Fitting a nanobody to a flatworm SAM domain

How does a binder hold a surface where greasy and charged groups sit side by side? This site on a SAM domain-containing protein from Platyhelminthes is mostly helical, and it mixes leucines, methionines and a tryptophan with several arginines. A partner has to cover the nonpolar groups while leaving the polar ones water or something else to bond with.

The target sequence is: MTAKKNRHVLNWTPEDVVKWLHKYASPVGAKYSELFETNRISGMCLRLMTDEWLLRLGVVNQNDRSALMSHIYRMRLKYDSSDLSDMLKNN

The starting nanobody is: QWQLVESGGGLVQAGGSLRLSCTASGFTHDGWFPGWYRQTAGNEREWVAFIWTGEFTPYADSVKGRFTISRDNAKNTVYLQMNSLKPEDTAVYYCAAFRHVSRWKSWGQGTPVTVSS

Structure prediction before any mutation:
Amino acid sequence: MTAKKNRHVLNWTPEDVVKWLHKYASPVGAKYSELFETNRISGMCLRLMTDEWLLRLGVVNQNDRSALMSHIYRMRLKYDSSDLSDMLKNN
Amino acid sequence: QWQLVESGGGLVQAGGSLRLSCTASGFTHDGWFPGWYRQTAGNEREWVAFIWTGEFTPYADSVKGRFTISRDNAKNTVYLQMNSLKPEDTAVYYCAAFRHVSRWKSWGQGTPVTVSS
């Protein structure tokens, strides 16, 4: 276990987002990792990302936006499911 | 409970300046992403400017170079400095914000801006 454990996406630093882009959202993630890095896109921002805001960030290719959004939706589903599980354990 | 309150609107001549303010209550700014929209009669609200990060503060093309968005985290306040105003900037300006736990935007009541020729 290196510097980061099971961190919720809301706590991801911009560096964590870049790692995620390369590891789990490639090849499209790697293509845009520098754009995300220079704009300091954190996990909180990524969780709120939409097609519209990807366009305004500079992802002008519609197919690339669609691919990125698919990866983002899968990531959100993972963390939304984890949040529900934690809520159920506390009942 | 969690509220956005705008101020600073008014009547100004073309070429003039105004500074809008929006203060959030009941929530810390660390978990919110504020911005400004505007609406003319008969049209949908349109995005003007937003603060996502210190490095990502996008502006609508129609206001780039004339408007500047900023925030004061200690006061839970976001500002819109509007310079070189044009009659086309006449609208009701709305403060909006996302919170990190919600994908819904929260809205203020709006502050009217009229730019006369």
């Amino acid at each position: 276990m290196t510097a980061k454990k099971n961190r919720h996406v809301l706590n991801w630093t911009p560096e964590d987002v870049v790692k995620w882009l390369h590891k789990y959202a490639s090849p499209v993630g790697a293509k845009y990792s520098e754009l995300f890095e220079t704009n300091r896109i954190s996990g909180m921002c990524l969780r709120l990302m939409t097609d519209e805001w990807l366009l305004r960030l500079g992802v002008v290719n519609q197919n690339d936006r669609s691919a990125l959004m698919s990866h983002i939706y899968r990531m959100r589903l993972k963390y939304d499911s984890s949040d529900l599980s934690d809520m159920l354990k506390n009942n | 409970q969690w509220q956005l309150v705008e101020s600073g609107g008014g009547l100004v001549q073309a070429g003039g300046s105004l500074r809008l303010s929006c203060t959030a209550s009941g929530f810390t700014h660390d978990g919110w992403f504020p911005g400004w929209y505007r609406q003319t009669a008969g049209n949908e609200r349109e995005w003007v400017a937003f603060i996502w990060t210190g490095e990502f503060t996008p502006y609508a093309d129609s206001v780039k170079g004339r408007f500047t968005i900023s925030r004061d985290n200690a006061k839970n306040t976001v500002y819109l400095q509007m310079n070189s105003l044009k009659p086309e900037d006449t609208a009701v300006y709305y403060c909006a914000a996302f919170r990190h736990v919600s994908r819904w935007k929260s809205w203020g009541q709006g502050t009217p801006v009229t730019v006369s020729s």

All structures and binding effects here come from a structure prediction model, with nothing measured in a laboratory. Numbering runs sequentially along each chain, without an antibody scheme.

At the start, the binder's CDR2 loop lies against target N39, R40, I41, L48, W53, R56 and L57, with framework residue W47 alongside. CDR1 and CDR3 meet around target M44. Each mutant is made from the best design so far and compared with it, and mutations always refer to the binder.

F33, in CDR1, rests against target M44, C45 and L48. Is binding preserved in the F33I mutant?

Prediction: No, it is greatly reduced, and the model cannot place the binder reliably. The smaller, branched isoleucine may cover this patch too poorly in the starting design, which remains our reference.

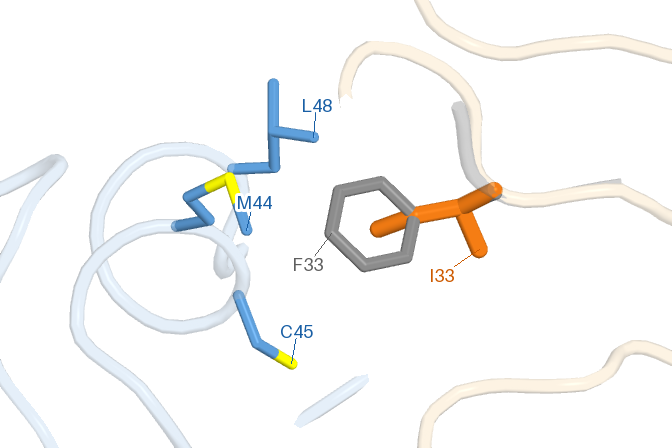
F33I is laid onto the earlier pose beside target M44, C45 and L48, with the old side chain gray, the new one orange and target residues blue. Dashes in these pictures mark polar contacts in a single prediction; only those that persist from model to model count as bonds in the text.

H100, in CDR3, touches target L10 and M44, and its backbone hydrogen-bonds to target R47. Does combining H100V with F33I compromise recognition?

Prediction: Yes, severely, and no dependable complex emerges. Since F33I alone does likewise, we learn little about the valine. Neither mutation is kept.

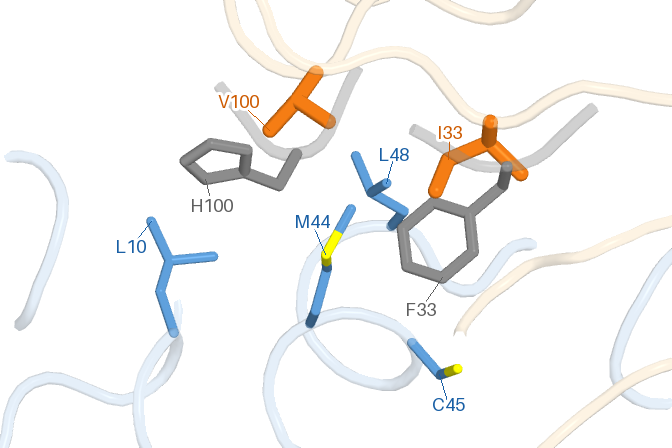
H100V and F33I are shown with target L10, M44, C45 and L48.

In CDR2, F50 leans on target W53, while G54 has no steady contact. How does a mutant with F50I and G54T compare with the best design so far?

Prediction: It probably outperforms it, and both mutations are carried forward. Binder I50 still meets target W53, and T54 finds no lasting partner. A smaller side chain may fit the tryptophan better, or threonine may stiffen the loop, but we cannot separate the two.

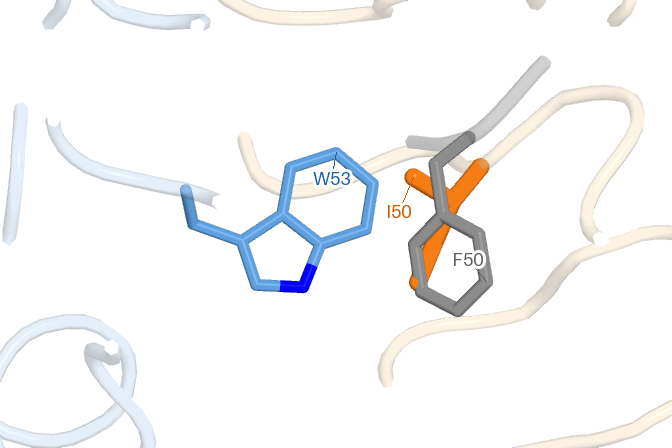
F50I is shown beside target W53.

Binder F33 still lies on target M44, C45 and L48, and R99 in CDR3 grazes that same leucine. Could F33I with R99Y cost the binder some of its grip?

Prediction: No, the grip tightens, and this becomes the best design so far. I33 contacts target M44 and C45, Y99 just brushes M44, and binder F56 picks up target W53. Why does isoleucine fare differently now? Its effect may depend on the tyrosine or on the altered CDR2, and the contacts do not settle which.

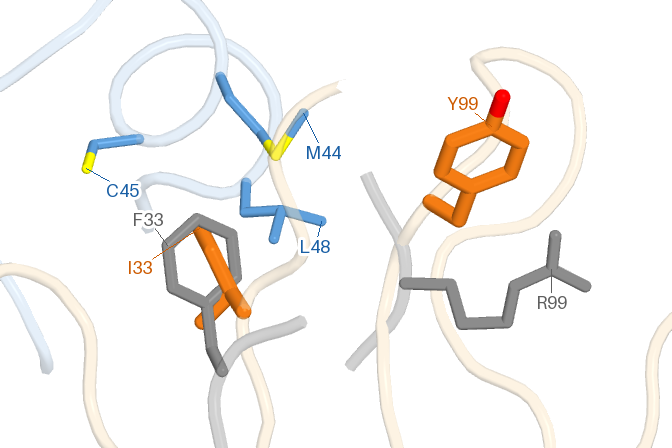
F33I and R99Y are shown with target M44, C45 and L48.

F56, in CDR2, now sits against target N39, W53, R56 and L57. Does binding survive in the F56R mutant?

Prediction: No, it falls sharply, with no trustworthy pose, so phenylalanine stays. Arginine probably suffers both from giving up the nonpolar ring and from bringing a positive charge near target R56.

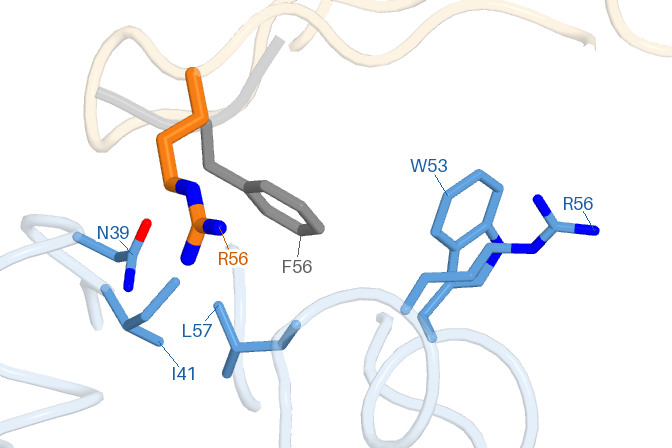
F56R is laid onto the earlier pose among target N39, I41, W53, R56 and L57.

Nearby, binder W52 covers target C45, L48 and W53. Is recognition compromised by W52T together with F56V, which replaces the ring lying against target R56 and L57?

Prediction: Yes, badly. The binder's position becomes uncertain, and the mutant is dropped. Two small side chains probably leave much of the nonpolar surface uncovered, though we cannot divide the blame.

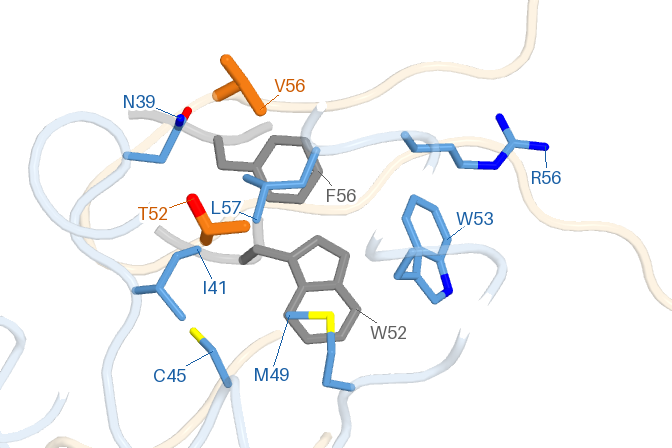
F56V and W52T are laid onto the earlier pose near target N39, I41, C45, M49, W53, R56 and L57.

Binder T53 hydrogen-bonds to the backbone of target N39 and nestles against R40 and I41, while binder I50 touches target W53. How do I50W and T53Y together measure up against the best design so far?

Prediction: They probably fall far short and are set aside. The model offers no reliable arrangement to inspect, but either large ring could crowd a place where a compact residue fits.

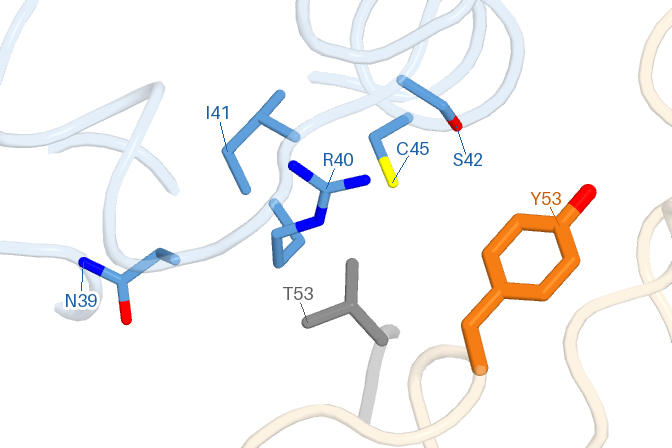
T53Y is laid onto the earlier pose beside target N39, R40, I41, S42 and C45.

Could W52T alone, replacing the ring over target C45, L48 and W53, loosen the binder's hold?

Prediction: Yes, the hold loosens greatly, and no convincing pose remains. We keep the tryptophan. This time the mutation is isolated, and the likely reason is that threonine cannot span the surface that a broad indole ring covers.

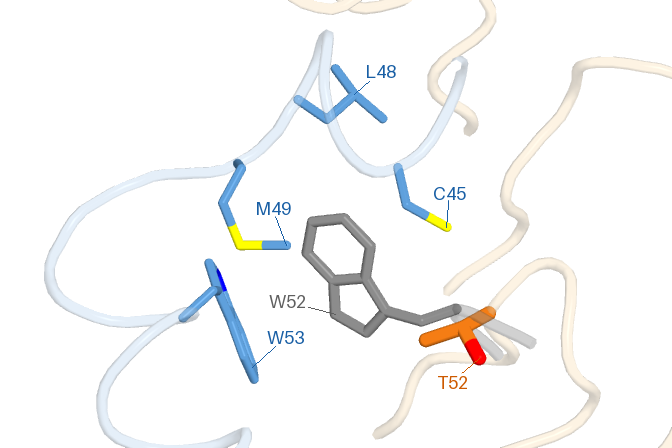
W52T is laid onto the earlier pose against target C45, L48, M49 and W53.

S102, in CDR3, touches target M87, and binder T53 still bonds to the backbone of target N39. Is binding preserved with T53V and S102G?

Prediction: No, it is much reduced, the placement is unreliable, and both are discarded. Valine has nearly the shape of threonine but no hydroxyl, so the lost hydrogen bond is a natural suspect. Glycine could also contribute by making CDR3 floppier.

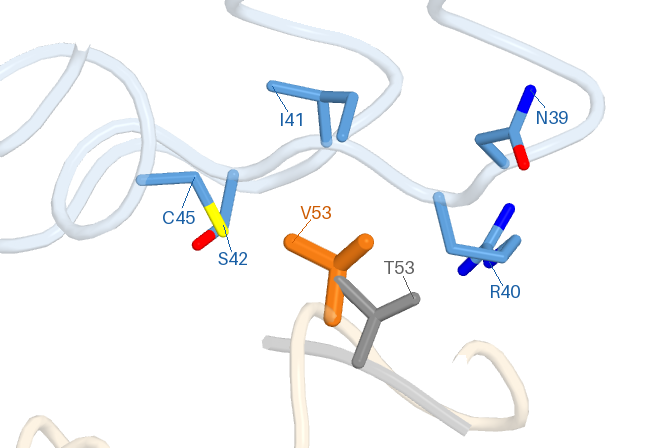
T53V is laid onto the earlier pose beside target N39, R40, I41, S42 and C45.

In the best design so far, binder H100 no longer makes steady contact with the target. Does H100V compromise recognition?

Prediction: No, recognition improves, and the valine is carried forward. V100 lies against target L10, M44 and R47, and its backbone hydrogen-bonds to R47. Elsewhere, binder W52 gains target M49, while binder I33 loses target M44 and C45, and binder F56 loses target W53. A compact nonpolar side chain plausibly lets CDR3 settle close enough to form the backbone bond.

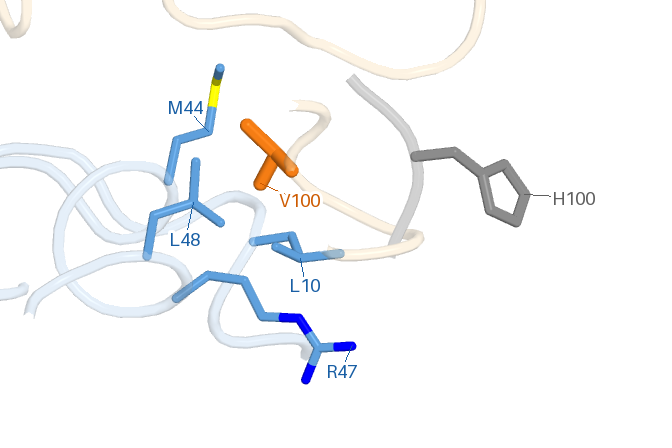
H100V is shown with target L10, M44, R47 and L48, with the old binder laid onto the new pose.

E55, in CDR2, lies along target N39 and R40, and V100 has the contacts we just saw. Where do E55Y and V100W together stand against the best design so far?

Prediction: Probably far below it, so neither is kept. Y55 touches the same residues as the glutamate, and binder I33 regains target M44. W100, however, retains only target L10, losing M44, R47 and the backbone bond. That suggests tryptophan is too bulky here, although the tyrosine may share the blame.

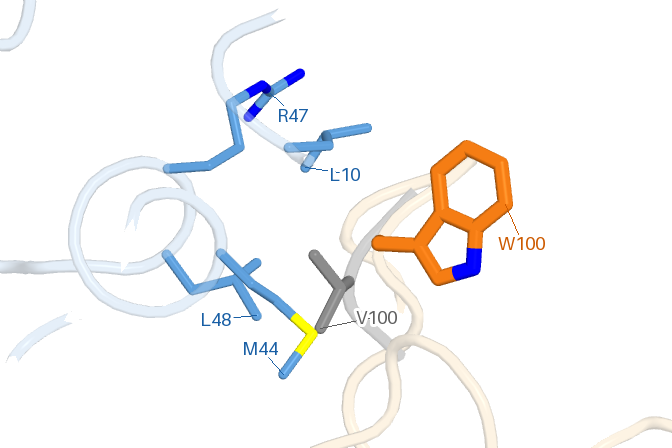
V100W is shown with target L10, M44, R47 and L48.

Binder T53 meets target N39, R40 and I41, and binder F56 meets target N39, R56 and L57. Could T53P with F56V cost some grip?

Prediction: Yes, a great deal, and the model settles on no credible complex. Proline lacks the hydroxyl and constrains the backbone, while valine has less reach than phenylalanine. Either could be responsible, and both are left behind.

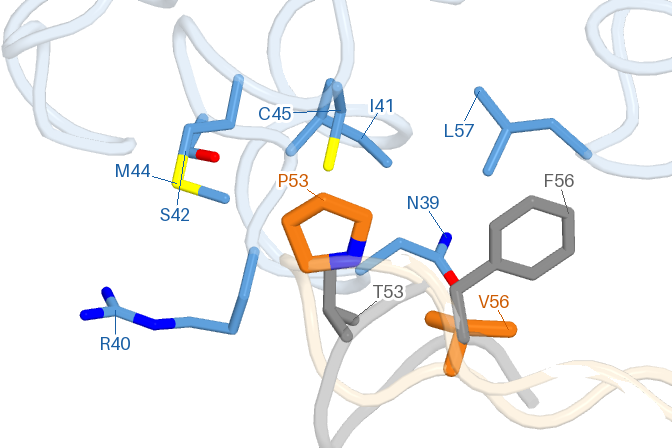
F56V and T53P are laid onto the earlier pose near target residues including N39, R40, I41 and L57.

Binder I50 rests on target W53, and Y99 only skims target L48. Is binding preserved with I50V and Y99R?

Prediction: Preserved and improved, so both are adopted, restoring the original arginine at position 99. V50 still meets target W53, and R99 skims L48. These unchanged contacts do not explain the gain, but we do see that binder I33 can work without the tyrosine.

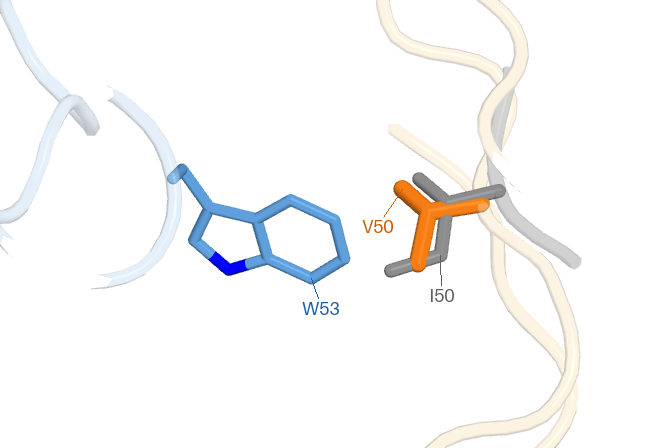
I50V is shown beside target W53.

Binder W52 now spans target C45, L48, M49 and W53. Does W52T compromise recognition in this setting?

Prediction: Yes, heavily, and again there is no dependable pose. The intervening changes apparently cannot make up for the missing ring, so tryptophan stays.

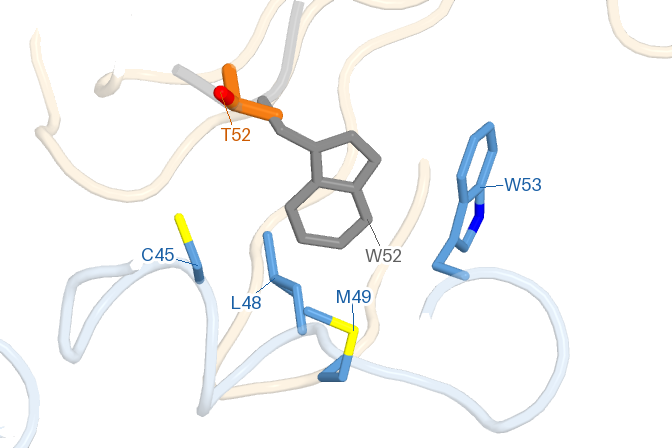
W52T is laid onto the earlier pose among target C45, L48, M49 and W53.

Binder V100 now contacts target M44, R47 and L48, keeping its backbone bond, and T53 remains bonded to target N39. How does a mutant with T53D and V100L compare with the best design so far?

Prediction: It probably underperforms by a wide margin and is not kept. With its placement uncertain, we can only infer that aspartate's charge is costly to bury, or that the longer leucine pushes CDR3 away.

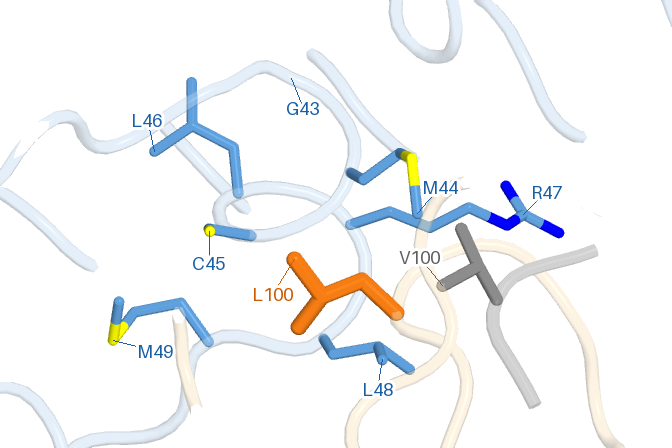
V100L is laid onto the earlier pose beside the target stretch from G43 to M49.

Could T53A and F56L, which replace the hydroxyl bonded to target N39 and the ring against target R56 and L57, weaken the grip?

Prediction: Yes, greatly, and no clear binding mode is found. Losing the hydrogen bond, the flat ring or both may account for it. Neither mutation is carried forward.

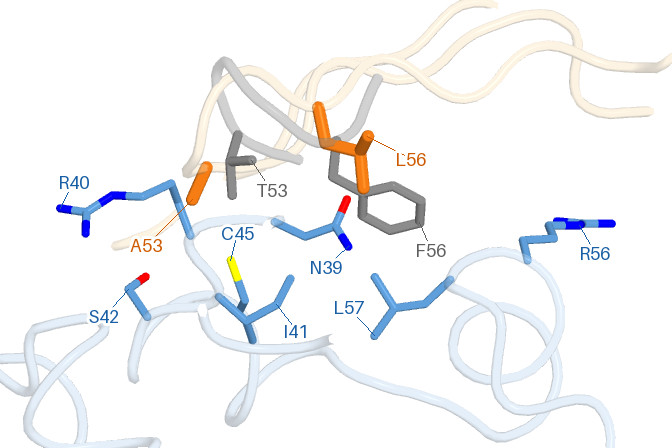
F56L and T53A are laid onto the earlier pose near target residues including N39, R40, I41, R56 and L57.

The best design overall carries F33I, F50V, G54T and H100V. It is predicted to bind far better than the start, with a confidently modelled interface.

Its sequence is: QWQLVESGGGLVQAGGSLRLSCTASGFTHDGWIPGWYRQTAGNEREWVAVIWTTEFTPYADSVKGRFTISRDNAKNTVYLQMNSLKPEDTAVYYCAAFRVVSRWKSWGQGTPVTVSS

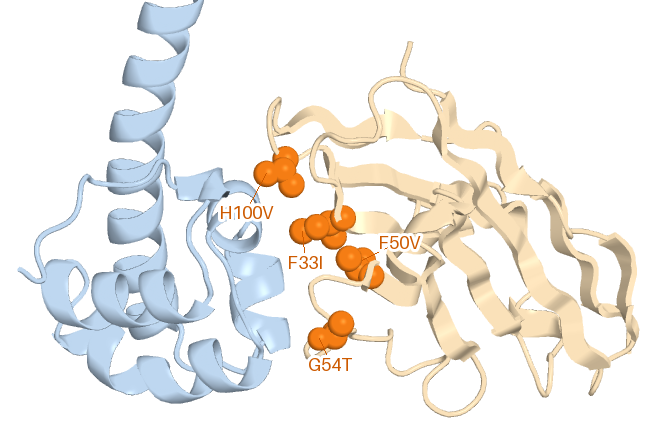
The whole final complex shows the target in pale blue and the binder in pale orange, with side chains that differ from the start as orange spheres.

So what does this target want? The predictions favor a CDR2 with a broad aromatic W52 over target C45, L48, M49 and W53, and a nonpolar ring, F56, against target N39, R56 and L57. Between them they favor T53, whose hydroxyl can reach the backbone of target N39, although every replacement there comes with a second mutation. Target W53 is met by binder W47, P58 and a small nonpolar residue at position 50.

In CDR3, the predictions favor a compact valine at position 100, beside target M44 and L48, with the backbones of binder V100 and V101 both bonding to target R47. Binder I33 touches target L48 but is tolerated only in the company of other changes, and T54 has no demonstrated role of its own. The predictions argue against shrinking W52 or putting a positive charge at position 56 and, less directly, against replacing T53, trimming F56 or adding bulk at positions 50 and 100.